# Designing a minibinder for a bacterial antibiotic biosynthesis monooxygenase

The surface that the binder covers on this bacterial antibiotic biosynthesis monooxygenase is mostly helical, with a few residues contributed by a neighbouring strand. It mixes alanines, leucines and phenylalanines with a threonine and several charged side chains.

Target sequence: MLAITVRFHIRSGHGDAFFERVRQQAKDSLDREAACRQFDVCRNPQNPLEVFLYEIYDDEAAFAAHLTMPHFLAFDADVKGWVEGKIVEKWNRA

Starting binder, 63 residues: SLEDRLKALPGDIGRIIAINVIKPKLPEELEELIRKGELTPETIGRAAEKVADVVDRVIDNYQ

Predicted complex (target, then binder):
Amino acid sequence: MLAITVRFHIRSGHGDAFFERVRQQAKDSLDREAACRQFDVCRNPQNPLEVFLYEIYDDEAAFAAHLTMPHFLAFDADVKGWVEGKIVEKWNRA
Amino acid sequence: SLEDRLKALPGDIGRIIAINVIKPKLPEELEELIRKGELTPETIGRAAEKVADVVDRVIDNYQ
């Protein structure tokens, strides 16, 4: 399986709105994509503007398909102005 | 270029973008390419120019 980690740094004043929006994205991914196996949303308790996602997909094709979904593209558009930094990493999960 | 960006993607990622993003917007053009066996980074890139903003966003989020 493919593991995706995402580290977000959110612009001051938008942390709570981002956290709620990305929780909806997690729900949409799990509800609408059979190949999305896990989608955890974590927030740094010492800096609530730092959000960490842990996502599991069947493979790279499943992750690419996720990025083409209307629900993802809507999420991406909604949060783009709130995001100061985003780091995406890909891992092979045994 | 979109062609260059698509060539840099591993596996069938360009094909997934063509089918899921481009084909809904240009169904006749993409169906013709699929039928001819001509779905390549070059032909996908040319078709993608008509929806370049969405295709660029997908590639950006993949990388």

All structures here are predicted, and every verdict on binding is computed from them rather than measured.

Two binder helices meet the target at the outset. On the second helix, Ile13 and Ile16 cover a patch formed by target Glu60, Ala61, Ala64 and Ala65, while Asn20 and Val21 meet target Thr68. The fifth helix presents Arg57, Val58, Asn61 and Tyr62 to the surface around target Leu67. Each round edits the parent sequence, meaning the best design so far, and is judged against it.

Round 1. Y62V, at the end of the fifth helix, is predicted to be strongly deleterious. Binder Tyr62 lies against target Phe63, Leu67 and Lys90, hydrogen bonds to target Glu60, and uses its backbone to bond to Lys90. With valine, no reliable complex is predicted. The short, branched side chain probably cannot cover this patch, and it has no hydroxyl to offer the glutamate.

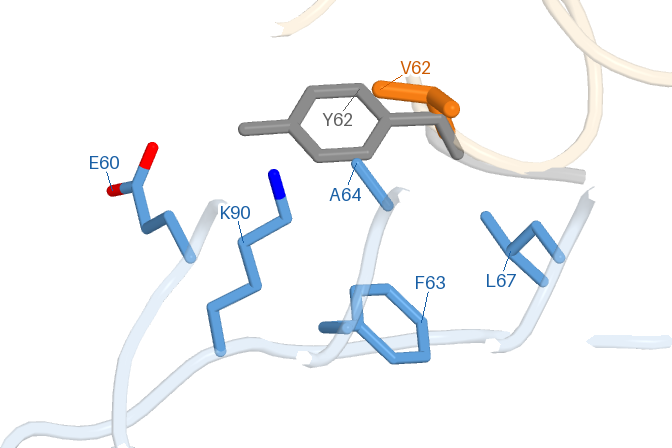
Y62V, with the old side chain in gray, the new one in orange, and target Glu60, Phe63, Ala64, Leu67 and Lys90 in blue. Here and below, any dashes link polar atoms that lie close in one sampled model; only those that persist from model to model count as bonds in the text.

Round 2. Q63R is predicted to be neutral and is not kept. The binder's terminal glutamine only grazes target Lys90, and arginine finds no lasting partner, so there seems to be little at stake in this position.

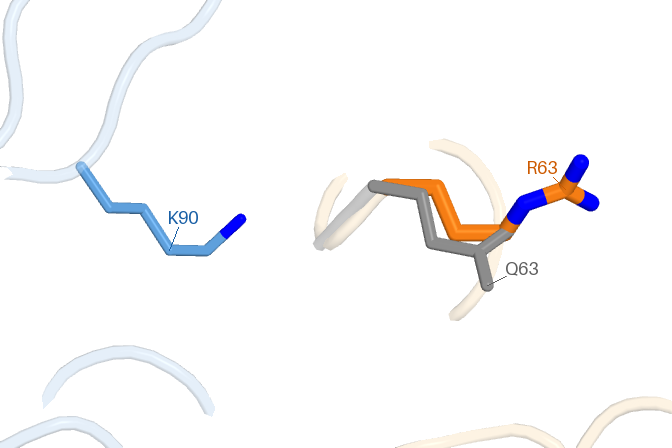
Q63R beside target Lys90.

Round 3. V54A, in the fifth helix, ranks lower than the parent sequence. Alanine gives up the valine's light touch on target Leu73, and binder Val58, a turn away, loses its contact with target Thr68. A residue at the rim may therefore matter partly by supporting its neighbours.

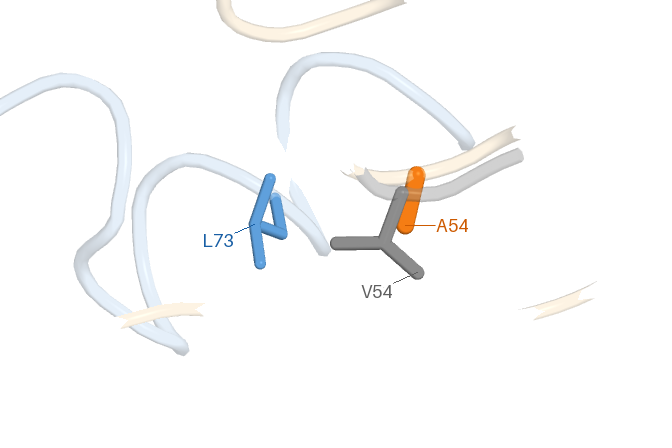
V54A near target Leu73.

Round 4. Y62R scores far below the parent sequence. The binder can no longer be placed with confidence. Arginine is long and could in principle pair with target Glu60, but it lacks an aromatic ring to lay against target Phe63 and Leu67 and would bring positive charge near target Lys90. Length alone appears insufficient.

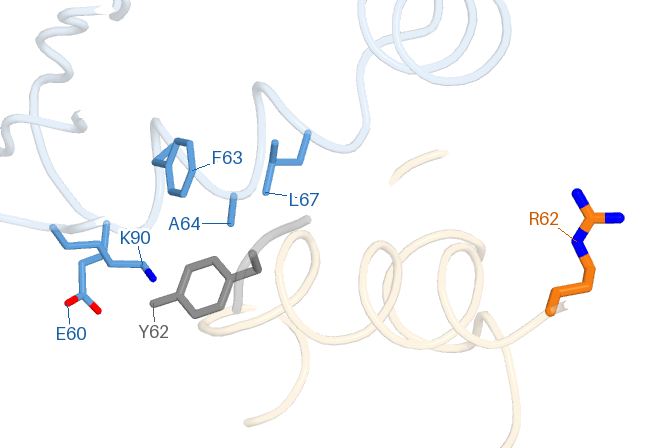
Y62R overlaid on the parent pose, with target Glu60, Phe63, Leu67 and Lys90.

Round 5. R57N+Y62I+Q63E ranks far lower. In the parent sequence, binder Arg57 forms a salt bridge with target Asp76, rests on target Leu73 and hydrogen bonds to that leucine's backbone. The variant replaces this arginine along with the tyrosine and the terminal glutamine, and yields no dependable binding geometry. Losing Tyr62 could be enough, although the three effects cannot be separated.

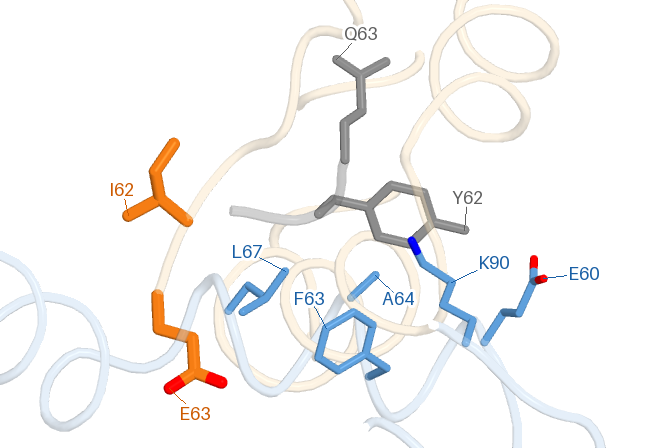
Y62I and Q63E overlaid on the parent pose, with target Glu60, Phe63, Leu67 and Lys90.

Round 6. K25Y, in the second helix, is predicted to be beneficial and enters the parent sequence. The lysine has no persistent target contact, whereas tyrosine just reaches target Leu73. An aromatic ring plausibly suits this nonpolar neighbour better than a charged side chain does. The new contact is light, however, and binder Asn20 loses its hydrogen bond to target Thr68, so the contacts explain the gain only in part.

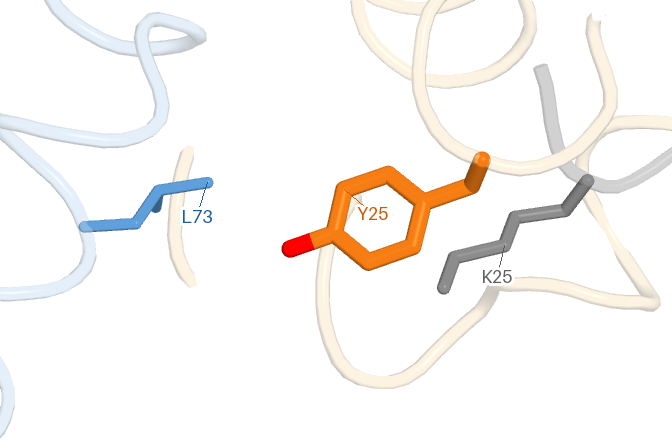
K25Y with target Leu73.

Round 7. With R57Y+N61S+Y62F, the design scores far below the parent sequence. Binder Asn61 ordinarily nestles against target Leu67 and Phe72 while hydrogen bonding to target Asp76 and Lys86, but the variant has no credible docked position. Serine has less reach, Tyr57 cannot form a salt bridge, and Phe62 keeps the ring without the hydroxyl. The combined loss of polar interactions is a likely cause.

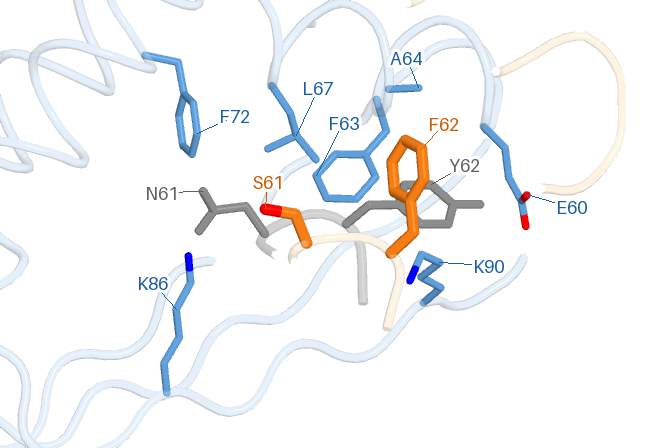
Y62F and N61S overlaid on the parent pose, with target Glu60, Leu67, Phe72, Lys86 and Lys90.

Round 8. V21L+P24L+P41M ranks higher, and all three edits are carried forward. On the second helix, Leu21 keeps the valine's contact with target Thr68, and Leu24 reaches target Pro70, where the proline had no partner. Position 41, in the fourth helix, stays off the interface. Binder Ile17 now meets target Ala64 and Thr68, and binder Asn20 recovers its hydrogen bond, while binder Arg57 and Val58 lose contact with target Leu73 and Thr68, respectively. Added nonpolar surface and more regular helices without the prolines may both help, but no single edit can take the credit.

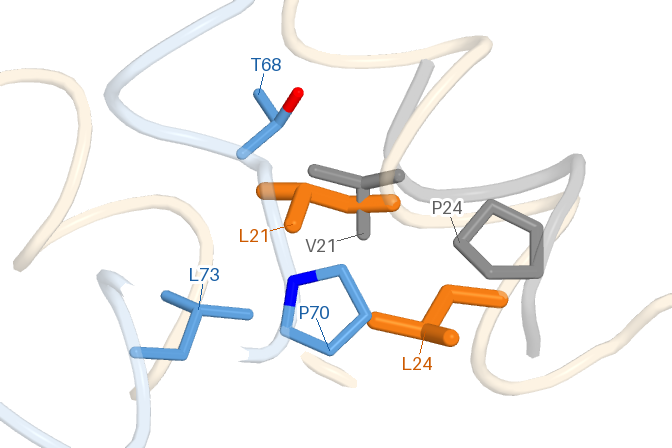
V21L and P24L with target Thr68, Pro70 and Leu73.

Round 9. S1D+P10A+V55I is predicted to be highly deleterious. Binder Ser1 and Val55 make no steady contact, and Pro10 merely brushes target Glu60, yet the variant cannot be reliably positioned. The contacts do not explain this. A change in the loop before the second helix, or in packing around the fifth, is possible.

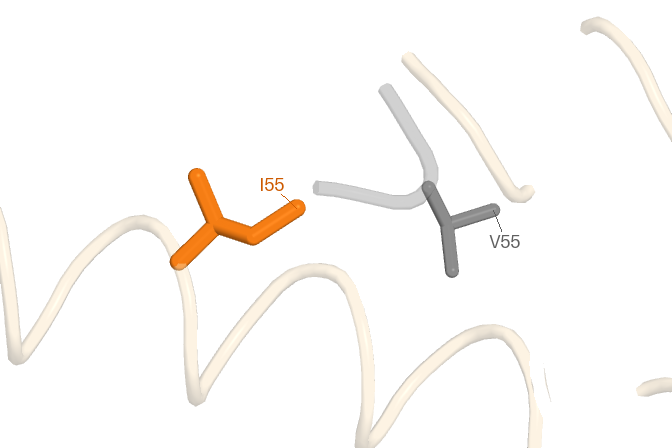
V55I overlaid on the parent pose, with no target residue close enough to draw.

Round 10. I13E+I17L+L24K ranks far below the parent sequence. All three sites are nonpolar contacts of the second helix: Ile13 with target Glu60 and Ala64, Ile17 with target Ala64 and Thr68, and Leu24 with target Pro70. No trustworthy complex emerges after the edits. Burying two new charges would be costly, and binder Glu13 may also repel target Glu60, though the share of each edit is unknown.

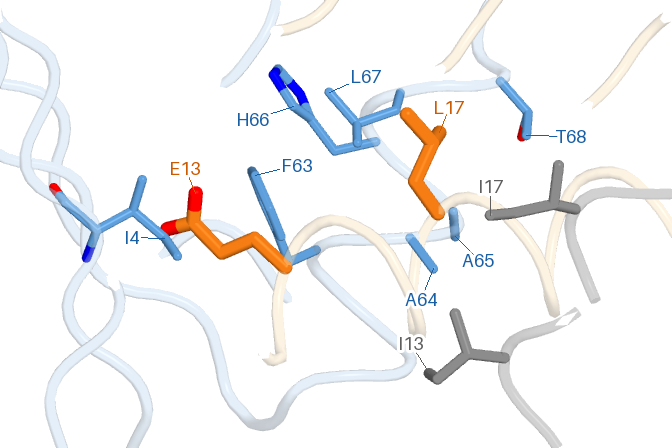
I13E and I17L overlaid on the parent pose, with target Phe63, Ala64, Ala65, Leu67 and Thr68.

Round 11. R15M+L30Y+I34E scores above the parent sequence and replaces it. None of these positions, in the second and third helices, holds a target contact before or after. Elsewhere, binder Asn61 regains a hydrogen bond to target Asp76, and binder Val54 loses contact with target Leu73. The benefit seems indirect, perhaps a small shift in how the helices sit, and cannot be assigned to one edit.

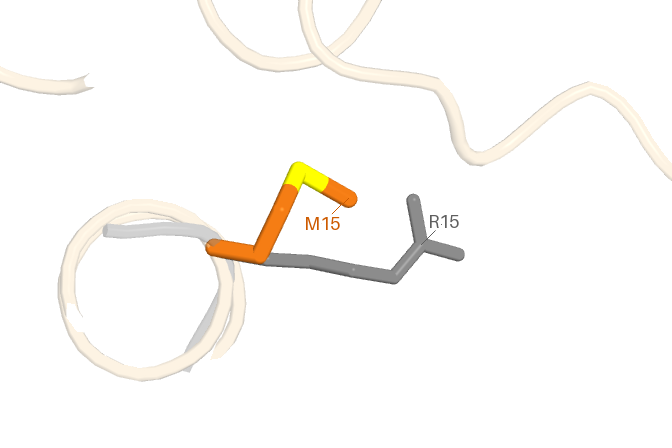
R15M, with no target residue near enough to be shown.

Round 12. L21S is predicted to be deleterious. Leucine sits against target Thr68, which serine hardly reaches. Binder Ile17 loses its packing on that threonine, binder Asn20 loses its hydrogen bond to it, and binder Tyr62 leaves target Ala64. New contacts from binder Leu24 to target Thr68 and Met69, and from binder Tyr25 to the Thr68 backbone, do not compensate. Nonpolar bulk at position 21 appears to help seat the helix.

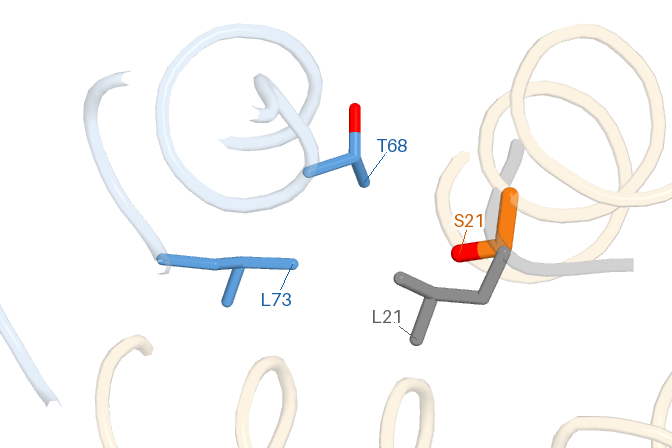
L21S with target Thr68 and Leu73.

Round 13. L21I+K23I+R46E ranks about level with the parent sequence, which is retained. Ile21 lies against target Thr68 as leucine does, and binder positions 23 and 46 remain out of contact, although binder Tyr25 loses its packing on target Leu73. Set beside the serine result, this suggests that position 21 accepts more than one aliphatic shape.

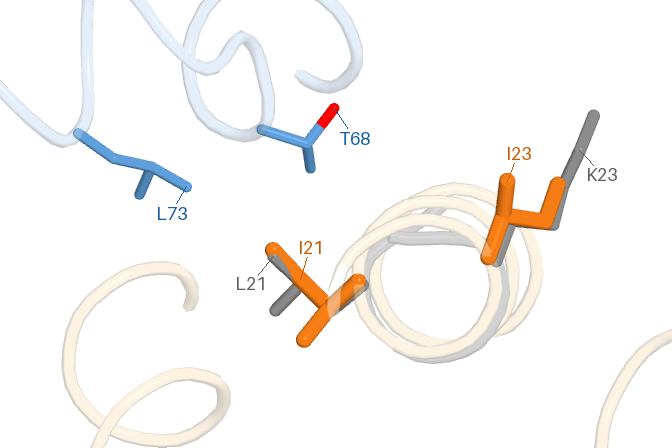
L21I and K23I with target Thr68 and Leu73.

Round 14. L24N scores below the parent sequence. Asparagine trades the leucine's packing on target Pro70 for a hydrogen bond to the backbone of target Thr68. On the fifth helix, Val54 regains target Leu73, but Asn61 loses its bonds to target Asp76 and Lys86. A new hydrogen bond must pay for the water it displaces, and this one apparently cannot offset what is lost.

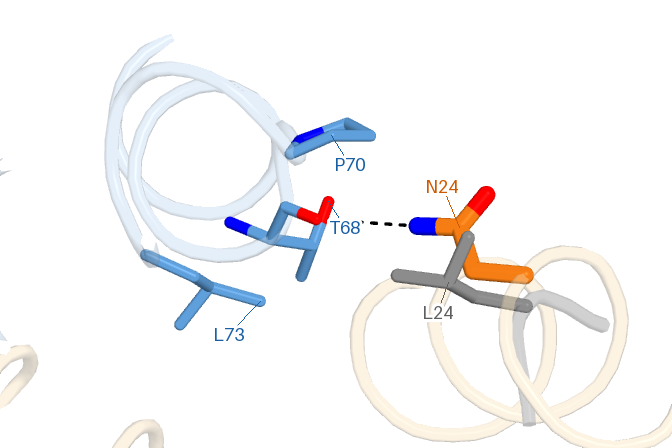
L24N with target Thr68, Pro70 and Leu73.

Round 15. I16F+L21A+Y62E is predicted to be severely deleterious. The edits enlarge the side chain facing target Ala61, shrink the one on target Thr68, and put a carboxylate where tyrosine bonds to target Glu60. The binder's placement becomes uncertain. Earlier single edits make positions 62 and 21 likely contributors, leaving the effect of Phe16 unresolved.

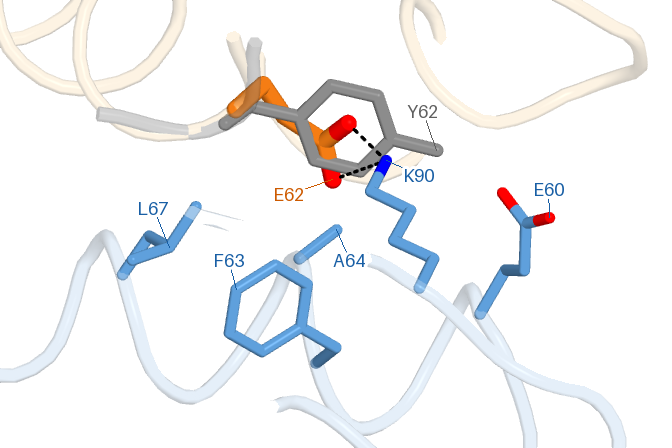
Y62E with target Glu60, Phe63, Ala64, Leu67 and Lys90.

Round 16. I17A+L24V+Q63R ranks much lower. Ala17 only skims target Thr68, where isoleucine packs, and binder Asn20 loses its hydrogen bond there. Val24 still meets target Pro70, and Arg63 remains marginal beside target Lys90. Binder Val54 and Arg57 gain contacts with target Leu73 without rescuing the design. Since Q63R alone is neutral in an earlier parent sequence, lost bulk on the second helix, perhaps chiefly at position 17, is the likelier cause.

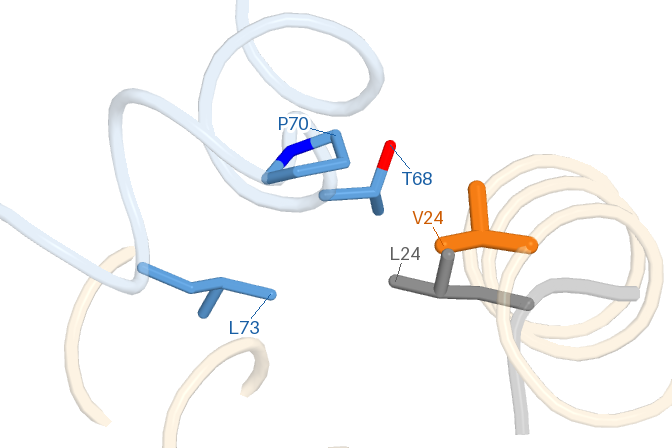
L24V with target Thr68, Pro70 and Leu73.

Round 17. I13R+L21Q+N61F scores far below the parent sequence. No convincing arrangement with the target remains. Polar side chains replace the aliphatic ones on target Ala64 and Thr68, while phenylalanine cannot reproduce the asparagine's bonds to target Asp76 and Lys86 and may crowd target Leu67 and Phe72. Any of these mismatches could contribute.

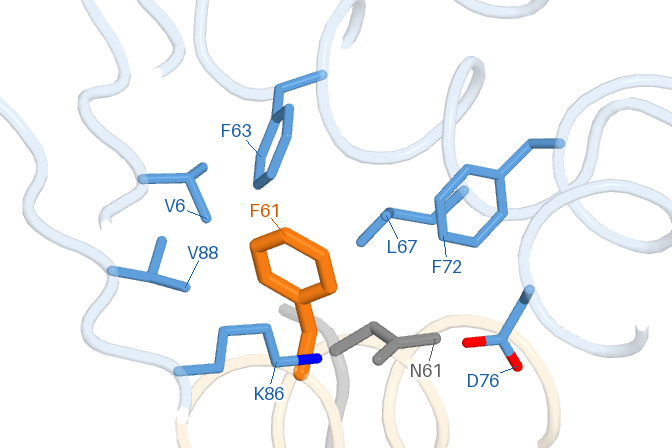
N61F among target Leu67, Phe72, Asp76, Lys86 and Val88.

Round 18. I17E is predicted to be strongly deleterious. Binder Ile17 rests against target Thr68, and this one edit is enough to leave the complex poorly defined. Glutamate would probably be partly buried against the target's alanine-rich helix, with no positive partner to repay the loss of its water.

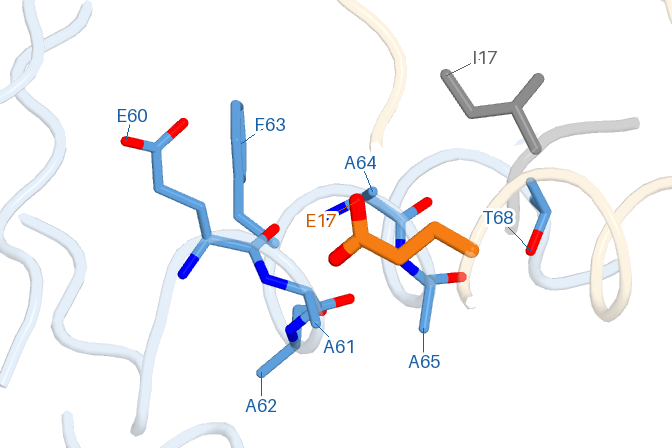
I17E overlaid on the parent pose, with target Glu60, Ala61, Ala64, Ala65 and Thr68.

Round 19. I16L+I17A+L21M ranks far lower. In the parent sequence, binder Ile16 covers target Ala61, and binder Ile17 and Leu21 share target Thr68. The variant has no reliable placement even though all three replacements are nonpolar, which suggests that size and shape also matter. I17A again accompanies a large drop, but is never tested alone.

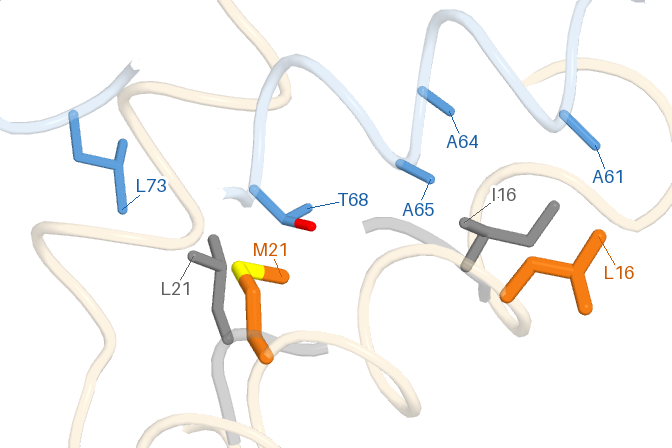
I16L and L21M with target Ala61, Ala64, Ala65, Thr68 and Leu73.

The best design overall is the one from round 11, carrying R15M+V21L+P24L+K25Y+L30Y+I34E+P41M. It ranks far above the starting binder, and its interface is predicted with confidence.

Final sequence: SLEDRLKALPGDIGMIIAINLIKLYLPEEYEELERKGELTMETIGRAAEKVADVVDRVIDNYQ

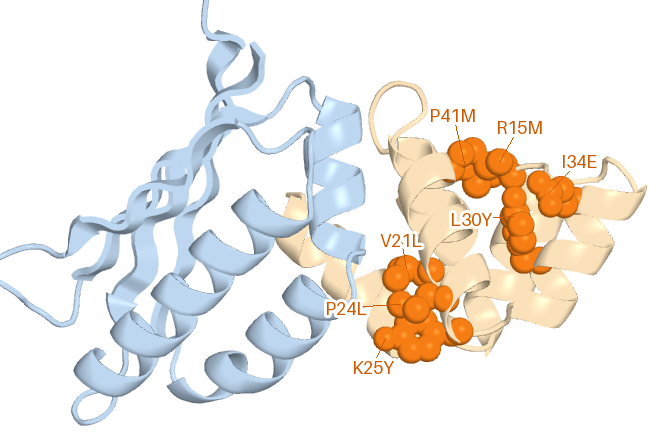
The whole final complex, with the target in pale blue, the binder in pale orange, and side chains that differ from the start as orange spheres.

Against this target, the predictions favor a binder with an aliphatic ridge on one helix and a set of specific polar and aromatic contacts on another. The ridge runs from binder Ile13 and Ile16, over target Ala64 and Ala61, through binder Ile17 and Leu21 on target Thr68, to binder Leu24 on target Pro70. Isoleucine also appears acceptable at position 21. Binder Asn20 adds a hydrogen bond to the threonine, and binder Tyr25 extends the ridge to target Leu73.

On the fifth helix, the predictions favor Tyr62, whose ring covers target Phe63 and Leu67 while its hydroxyl reaches target Glu60. Valine is preferred to alanine at binder position 54, and binder Val58 lies against target Leu67. Binder Asn61 bonds to target Asp76 and Lys86, and binder Arg57 pairs with the same aspartate, though both are tested only in combined edits.

The changes to avoid, by these predictions, are replacing Tyr62, placing charged or polar side chains at the ridge's aliphatic positions, and shrinking those that surround target Thr68. Positions outside the interface also deserve care, since groups of edits with little or no target contact move the predicted outcome in both directions.